A binder at this site has to cover exposed hydrocarbon while living alongside a lot of charge, because the alanines, valines and leucines on these helices and loops are interspersed with lysines, arginines and glutamates. The target was chorismate mutase from Gammaproteobacteria, and the binder was a 93-residue minibinder. All structures and binding changes here came from computation, and none was measured experimentally.

Target sequence: MTAIKATLEDLRNEINALDTQLVTLLVKRMHVALSIADLKENSVDAVTAKNRVEAVLGRVSQLAANNNGDEAFIRKIYELIISELTEMQLKKKGLF

Starting binder: DLLIKLIKKALLFKDASEVKEFAKGYPRDELRKAFERFLRLFISDEKEREEALRRFDEKGLDGLEEFFAALYERAAERAANGGSSGSSASFFV

The first design made the replacement L11->M in binder helix 1, where leucine rested against target A49 and its backbone hydrogen-bonded to target K50. Computed binding stayed about level, so the starting design was kept. Methionine preserved both contacts and also lay against K50, but this brought no clear benefit.

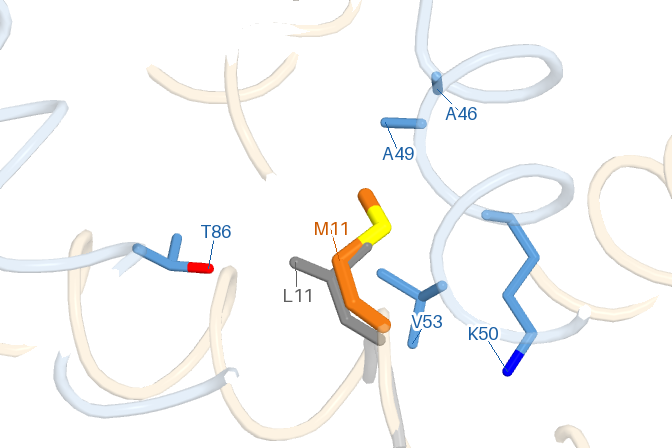
Binder L11->M near target A46, A49, K50 and V53, with the old side chain gray, the new one orange and target residues blue. In every panel, a dashed line is a polar contact in that particular model; the description keeps to bonds found in a majority of the models.

Next, L11->F put an aromatic ring in place of that same leucine beside target A49 and K50. Predicted affinity rose, and this became the best design so far. Phenylalanine kept the backbone hydrogen bond and touched target A46, A49 and K50. A broad, rigid ring probably covered the two alanines and the hydrocarbon stem of the lysine better than leucine or flexible methionine could.

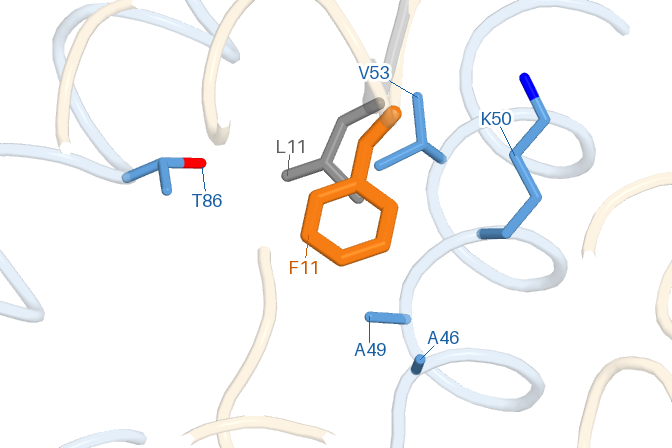
Binder L11->F beside target A46, A49, K50 and V53.

With F11 carried forward, A10->M enlarged its neighbor in helix 1, an alanine that only grazed target K50. The result was a large predicted loss. The binder could no longer be placed reliably on the target, so there were no new contacts to interpret. The position may simply have lacked room for a long side chain.

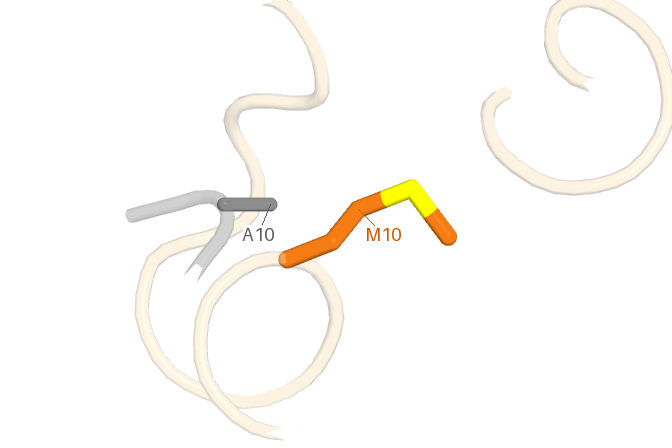
Binder A10->M, with no target residue near enough to be drawn.

Another design combined L12->F, F42->I and F91->K. In helix 1, L12 had touched target E79. In helix 3, F42 had met target V44 and A46, with a hydrogen bond between its backbone and that of A46. F91, in the binder's tail loop, had nestled among target residues including I36, A37, V44, L90 and L95. Computed binding went down sharply, and no dependable arrangement of the complex emerged. Putting a charge into the largely nonpolar surroundings of F91 was a plausible cause, but any of the three replacements could have contributed.

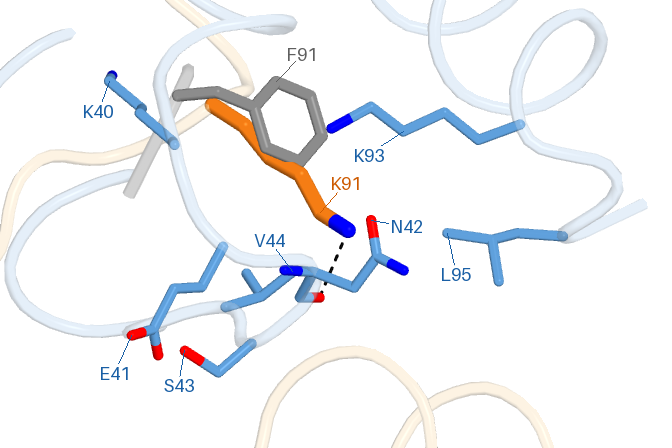
Binder F91->K with target K40, V44, K93 and L95.

K8->H, L41->Y and A89->L were also made together. K8 in helix 1 had leaned on target S83 and formed salt bridges with target E84 and E87. L41 in helix 3 had contacted target L95, and A89 in the tail had brushed target S43. The modelled interaction got much weaker than in the best design so far. Histidine retained only S83, tyrosine touched target L90 and L95 and hydrogen-bonded to the target N42 backbone, and the new leucine made only glancing contacts. Histidine is shorter than lysine and mostly neutral, so the missing salt bridges were a likely cost, although that replacement was never tested alone.

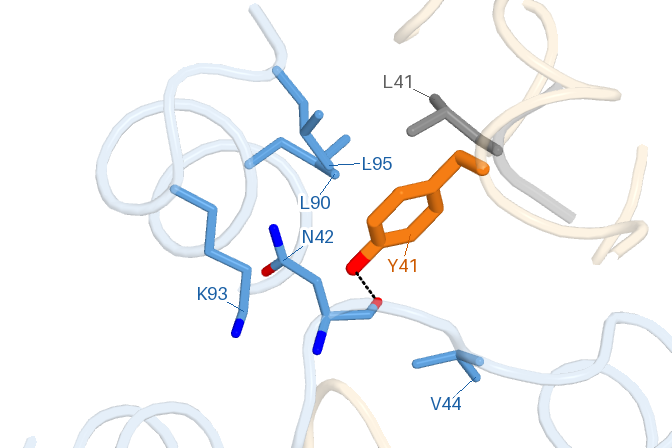
Binder L41->Y among target N42, V44, L90 and L95.

I7->V trimmed one carbon from a helix 1 residue that lay against target L90. Predicted affinity hardly moved, and isoleucine stayed. Valine still reached L90, which suggested that either branched side chain could supply this contact.

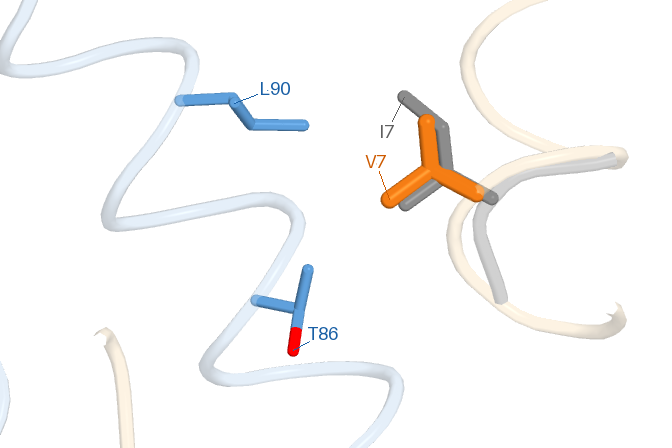
Binder I7->V next to target T86 and L90.

L12->V shortened the helix 1 leucine that rested on target E79. There was no clear predicted gain or loss, and the replacement was not kept. Valine touched target E79 and I82, while its backbone hydrogen-bonded to target R75. A smaller nonpolar residue apparently served about as well.

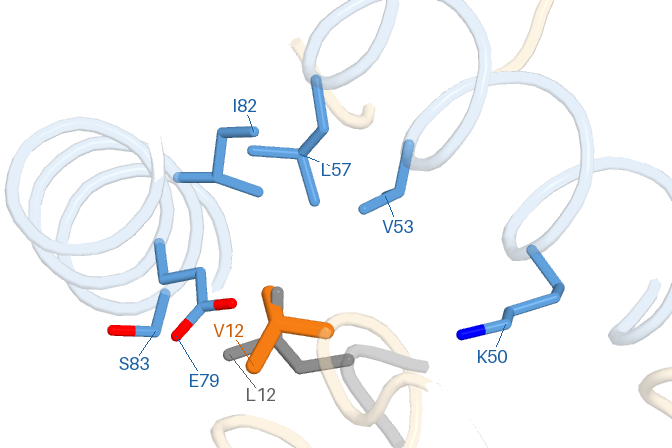
Binder L12->V with target V53, L57, E79 and I82.

At the tip of the tail, V93->F replaced a valine that contacted target V56 and I82 and made a backbone hydrogen bond to target Q89. Computed binding was essentially unchanged, so valine remained. The ring spread across target R52, V53, V56 and I82, but the hydrogen bond disappeared and binder F91 lost touch with target I36 and L95. The extra surface may have been offset by these losses in the tail.

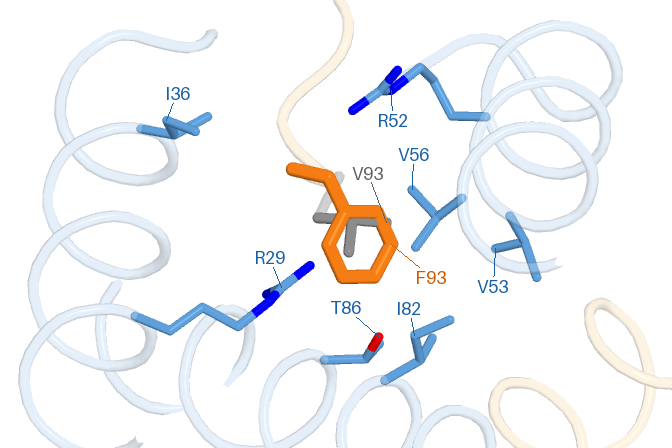
Binder V93->F near target R52, V53, V56 and I82.

In helix 5, L71->F enlarged a leucine seated against target A46 and V47. This was predicted to impair binding severely. Phenylalanine kept both neighbors and added target K50, while binder R74 came away from target V47 and binder F91 from target L95. The ring perhaps crowded a spot that leucine already filled, shifting the helix.

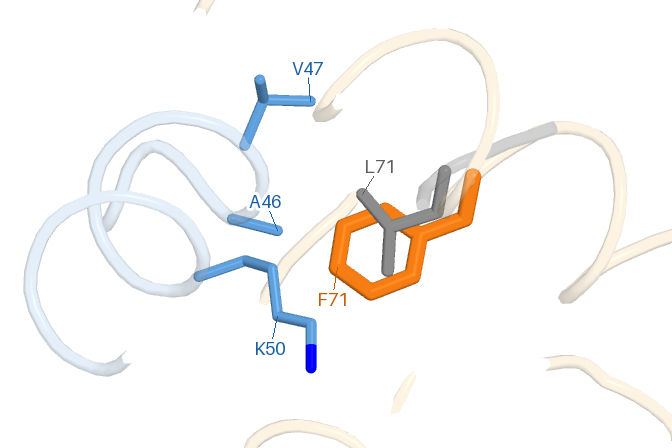
Binder L71->F facing target A46, V47 and K50.

The following design joined L71->F with I4->L and V93->W. In the best design so far, L71 sat on target A46 and V47, I4 in helix 1 on target E87 and F96, and V93 on target V56 and I82. Predicted affinity fell steeply. L4 kept the same partners and F71 again added target K50, but tryptophan only skimmed target I36. Binder F42 also lost its backbone hydrogen bond to target A46. Since L71->F had caused a large predicted loss alone, the effects of the other two could not be judged.

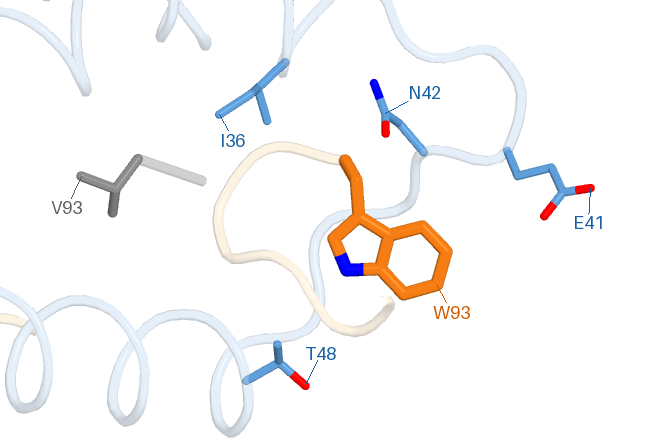
Binder V93->W with target I36, E41, N42 and T48, the old binder laid onto the new pose.

Then came A10->Y, L12->W and R74->V. A10 had been at the fringe of target K50, L12 against target E79, and R74 in helix 5 against target V47. Together they produced a large predicted loss. Yet tyrosine touched target A46 and K50 and hydrogen-bonded to the A46 backbone, tryptophan covered target V53, L57, E79, I82 and S83, and valine still met V47. Nearby, binder I7 lost target L90 and binder F11 lost target A46. The bulky rings may have made their own contacts at the expense of how helix 1 sat, though the replacement of R74 could also have mattered.

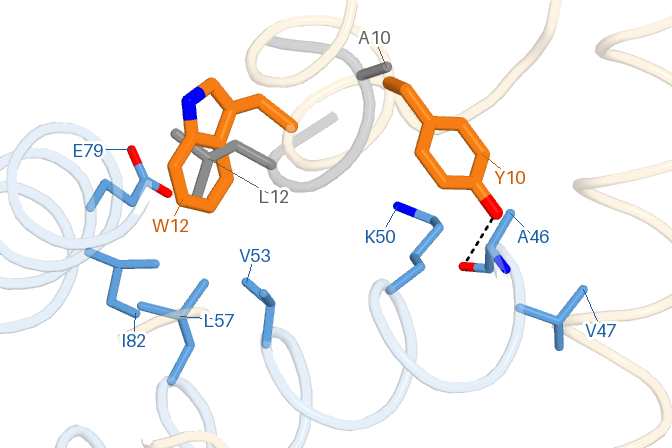
Binder L12->W and A10->Y among target A46, K50, V53, L57, E79 and I82.

I7->N, K14->N and F92->I formed another combination. I7 had touched target L90, K14 in the loop after helix 1 had been close to the like charge of target R75, and F92 in the tail had lain on target A49 and T86. Computed binding dropped far below that of the best design so far. N7 still met L90, N14 hydrogen-bonded to target K50, and I92 kept only T86. Any relief of repulsion was presumably outweighed by a polar amide facing leucine, by the smaller tail residue, or by both.

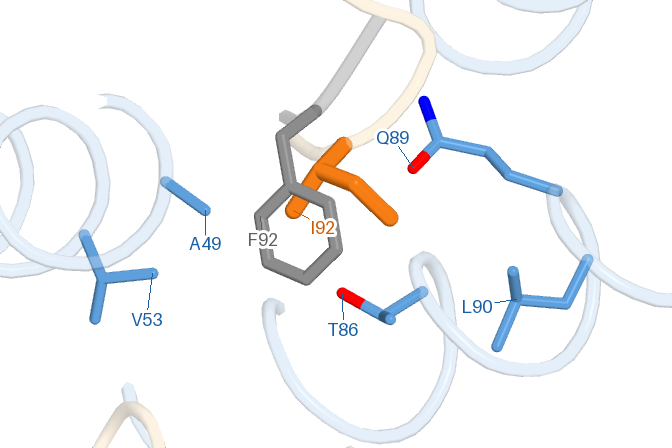
Binder F92->I beside target A49, V53, T86 and Q89.

A89->M lengthened the tail alanine that had only a marginal contact with target S43. The modelled interaction was about as strong as before, and alanine was retained. Methionine reached target E41, a charged loop residue that probably offered it little nonpolar surface to bury.

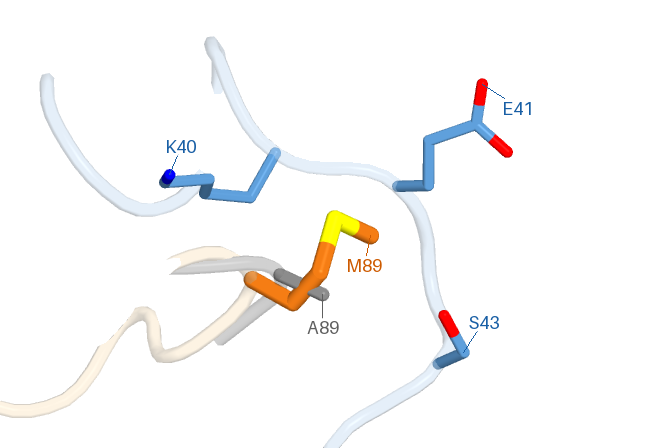
Binder A89->M near target K40, E41 and S43.

L12->E introduced an acid where leucine had rested against target E79. Predicted affinity fell a long way. The new glutamate still lay against E79, bringing two negative charges close together. Because valine had been tolerated here, repulsion and the cost of partly burying a carboxylate were likelier causes than the loss of leucine's exact shape.

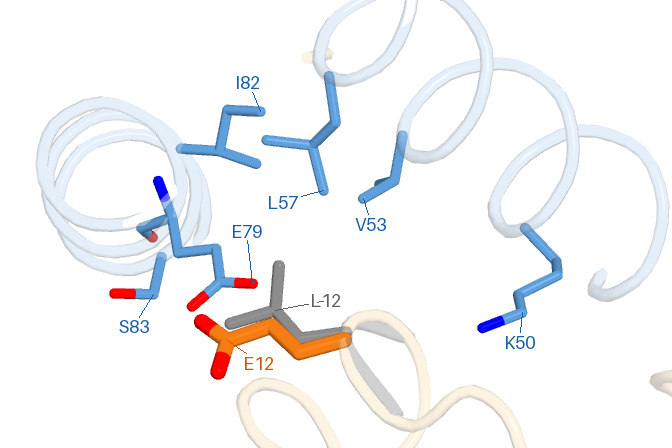
Binder L12->E with target K50, E79, I82 and S83.

R37->Y, S84->A and F91->Q were tried as a set. R37 in helix 3 had just brushed target F96, and the loop residue S84 had grazed target N51. F91 had contacted a broad target patch that included I36, A37, V44 and L90. The modelled interaction became far weaker, and the binder's placement was too uncertain to read contacts from. Both designs that made F91 polar had now behaved this way, which pointed toward that ring without isolating it.

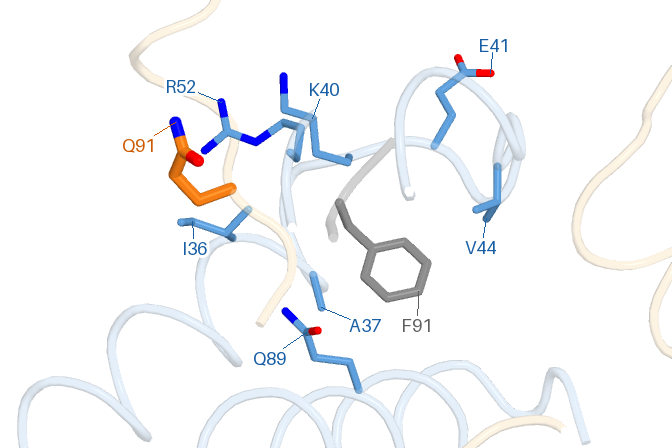
Binder F91->Q with target I36, A37, K40, V44 and Q89, the variant laid onto the earlier design's pose.

L3->Q, I4->M and S90->A altered both ends of the binder. In helix 1, L3 had scarcely reached target F96, and I4 had touched target E87 and F96. S90 in the tail had skimmed target K40, S43, V44 and T48. The combination was predicted to improve binding, and all three joined F11 in the best design so far. Q3 now lay against F96, M4 kept both partners, and A90 remained peripheral. Binder I7 also reached target F96, and binder F11 gained target V53. Helix 1 may have settled more snugly, but no single replacement could be credited.

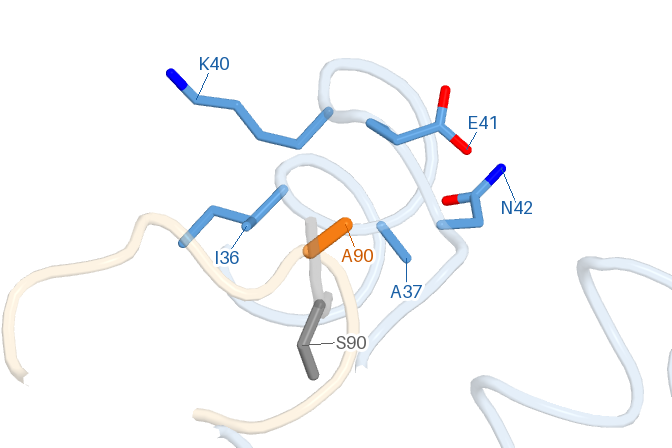
Binder S90->A near target I36, A37 and K40, the old binder laid onto the new pose.

On this new background, R37->Q changed a helix 3 arginine that now rested on target F96 and hydrogen-bonded to the target L95 backbone. Computed binding held roughly steady, and arginine stayed. Glutamine was barely in reach of either residue, so those contacts at the end of the target chain seemed to contribute little.

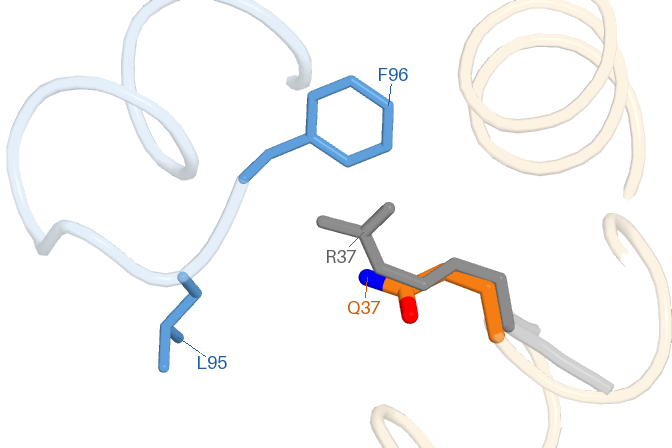
Binder R37->Q beside target L95 and F96.

A75->M replaced a helix 5 alanine that sat against target K50 and N51, with a backbone hydrogen bond to N51. A large predicted loss followed. Methionine touched both and extended to target E54, but the hydrogen bond was gone. The small alanine had probably let the helix approach closely enough to form it.

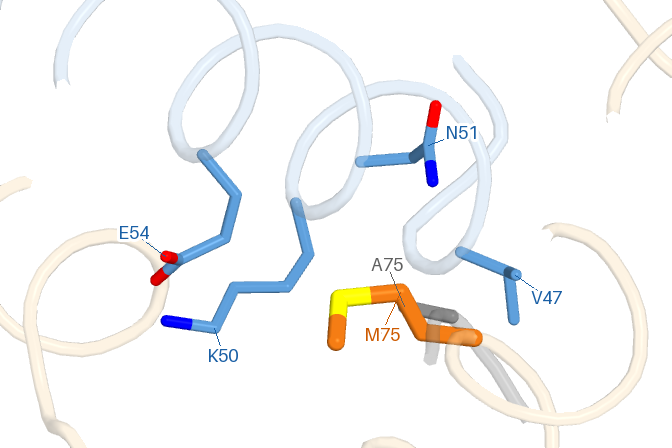
Binder A75->M facing target V47, K50, N51 and E54.

F92->Q exchanged the tail ring that lay on target A49 and T86 for an amide. Predicted affinity was much the same, so phenylalanine was kept. Glutamine moved over to target A33, I36 and A37 and hydrogen-bonded to target K40. Meanwhile binder F91 left target A37 and L90 and took over A49 and T86. The tail apparently compensated by moving its other ring into the vacated spot.

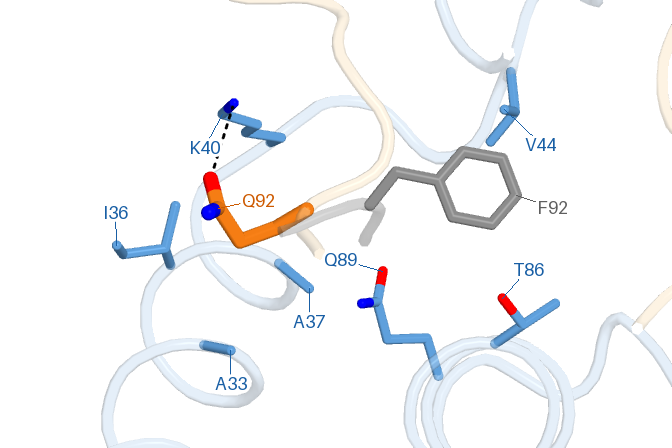
Binder F92->Q among target A33, I36, A37, K40 and T86.

The best design overall carried L3->Q, I4->M, L11->F and S90->A, which together gave a large predicted gain over the start and a confidently modelled interface.

Final binder: DLQMKLIKKAFLFKDASEVKEFAKGYPRDELRKAFERFLRLFISDEKEREEALRRFDEKGLDGLEEFFAALYERAAERAANGGSSGSSAAFFV

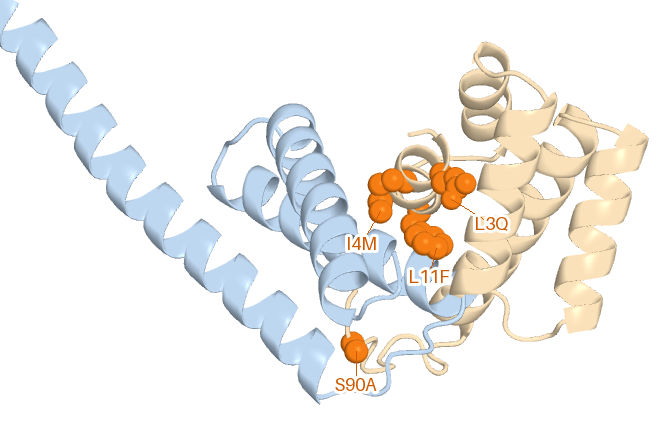
The whole final complex, with the target pale blue, the binder pale orange and side chains that differ from the start as orange spheres.

The predictions favored a binder that closely surrounded the target helix from A46 to V53. That meant an aromatic ring at binder position 11, the only single replacement with a predicted gain, together with leucine at 71, a small alanine at 75 and the backbone hydrogen bond from binder F42 to target A46. Along the rest of binder helix 1, the favored design had lysine at 8 opposite target E84 and E87, a modest nonpolar residue at 12 beside target E79, and Q3, M4 and I7 gathered around target F96. In the binder's tail, the ring at 91 looked worth keeping, although that evidence came from combined replacements, while 89, 92 and 93 each tolerated a change.

The predictions argued against an acid at binder position 12 and against extra bulk at 10, 71 or 75. Larger side chains often touched more of the target without raising computed binding, particularly when existing hydrogen bonds or neighboring contacts were lost in exchange.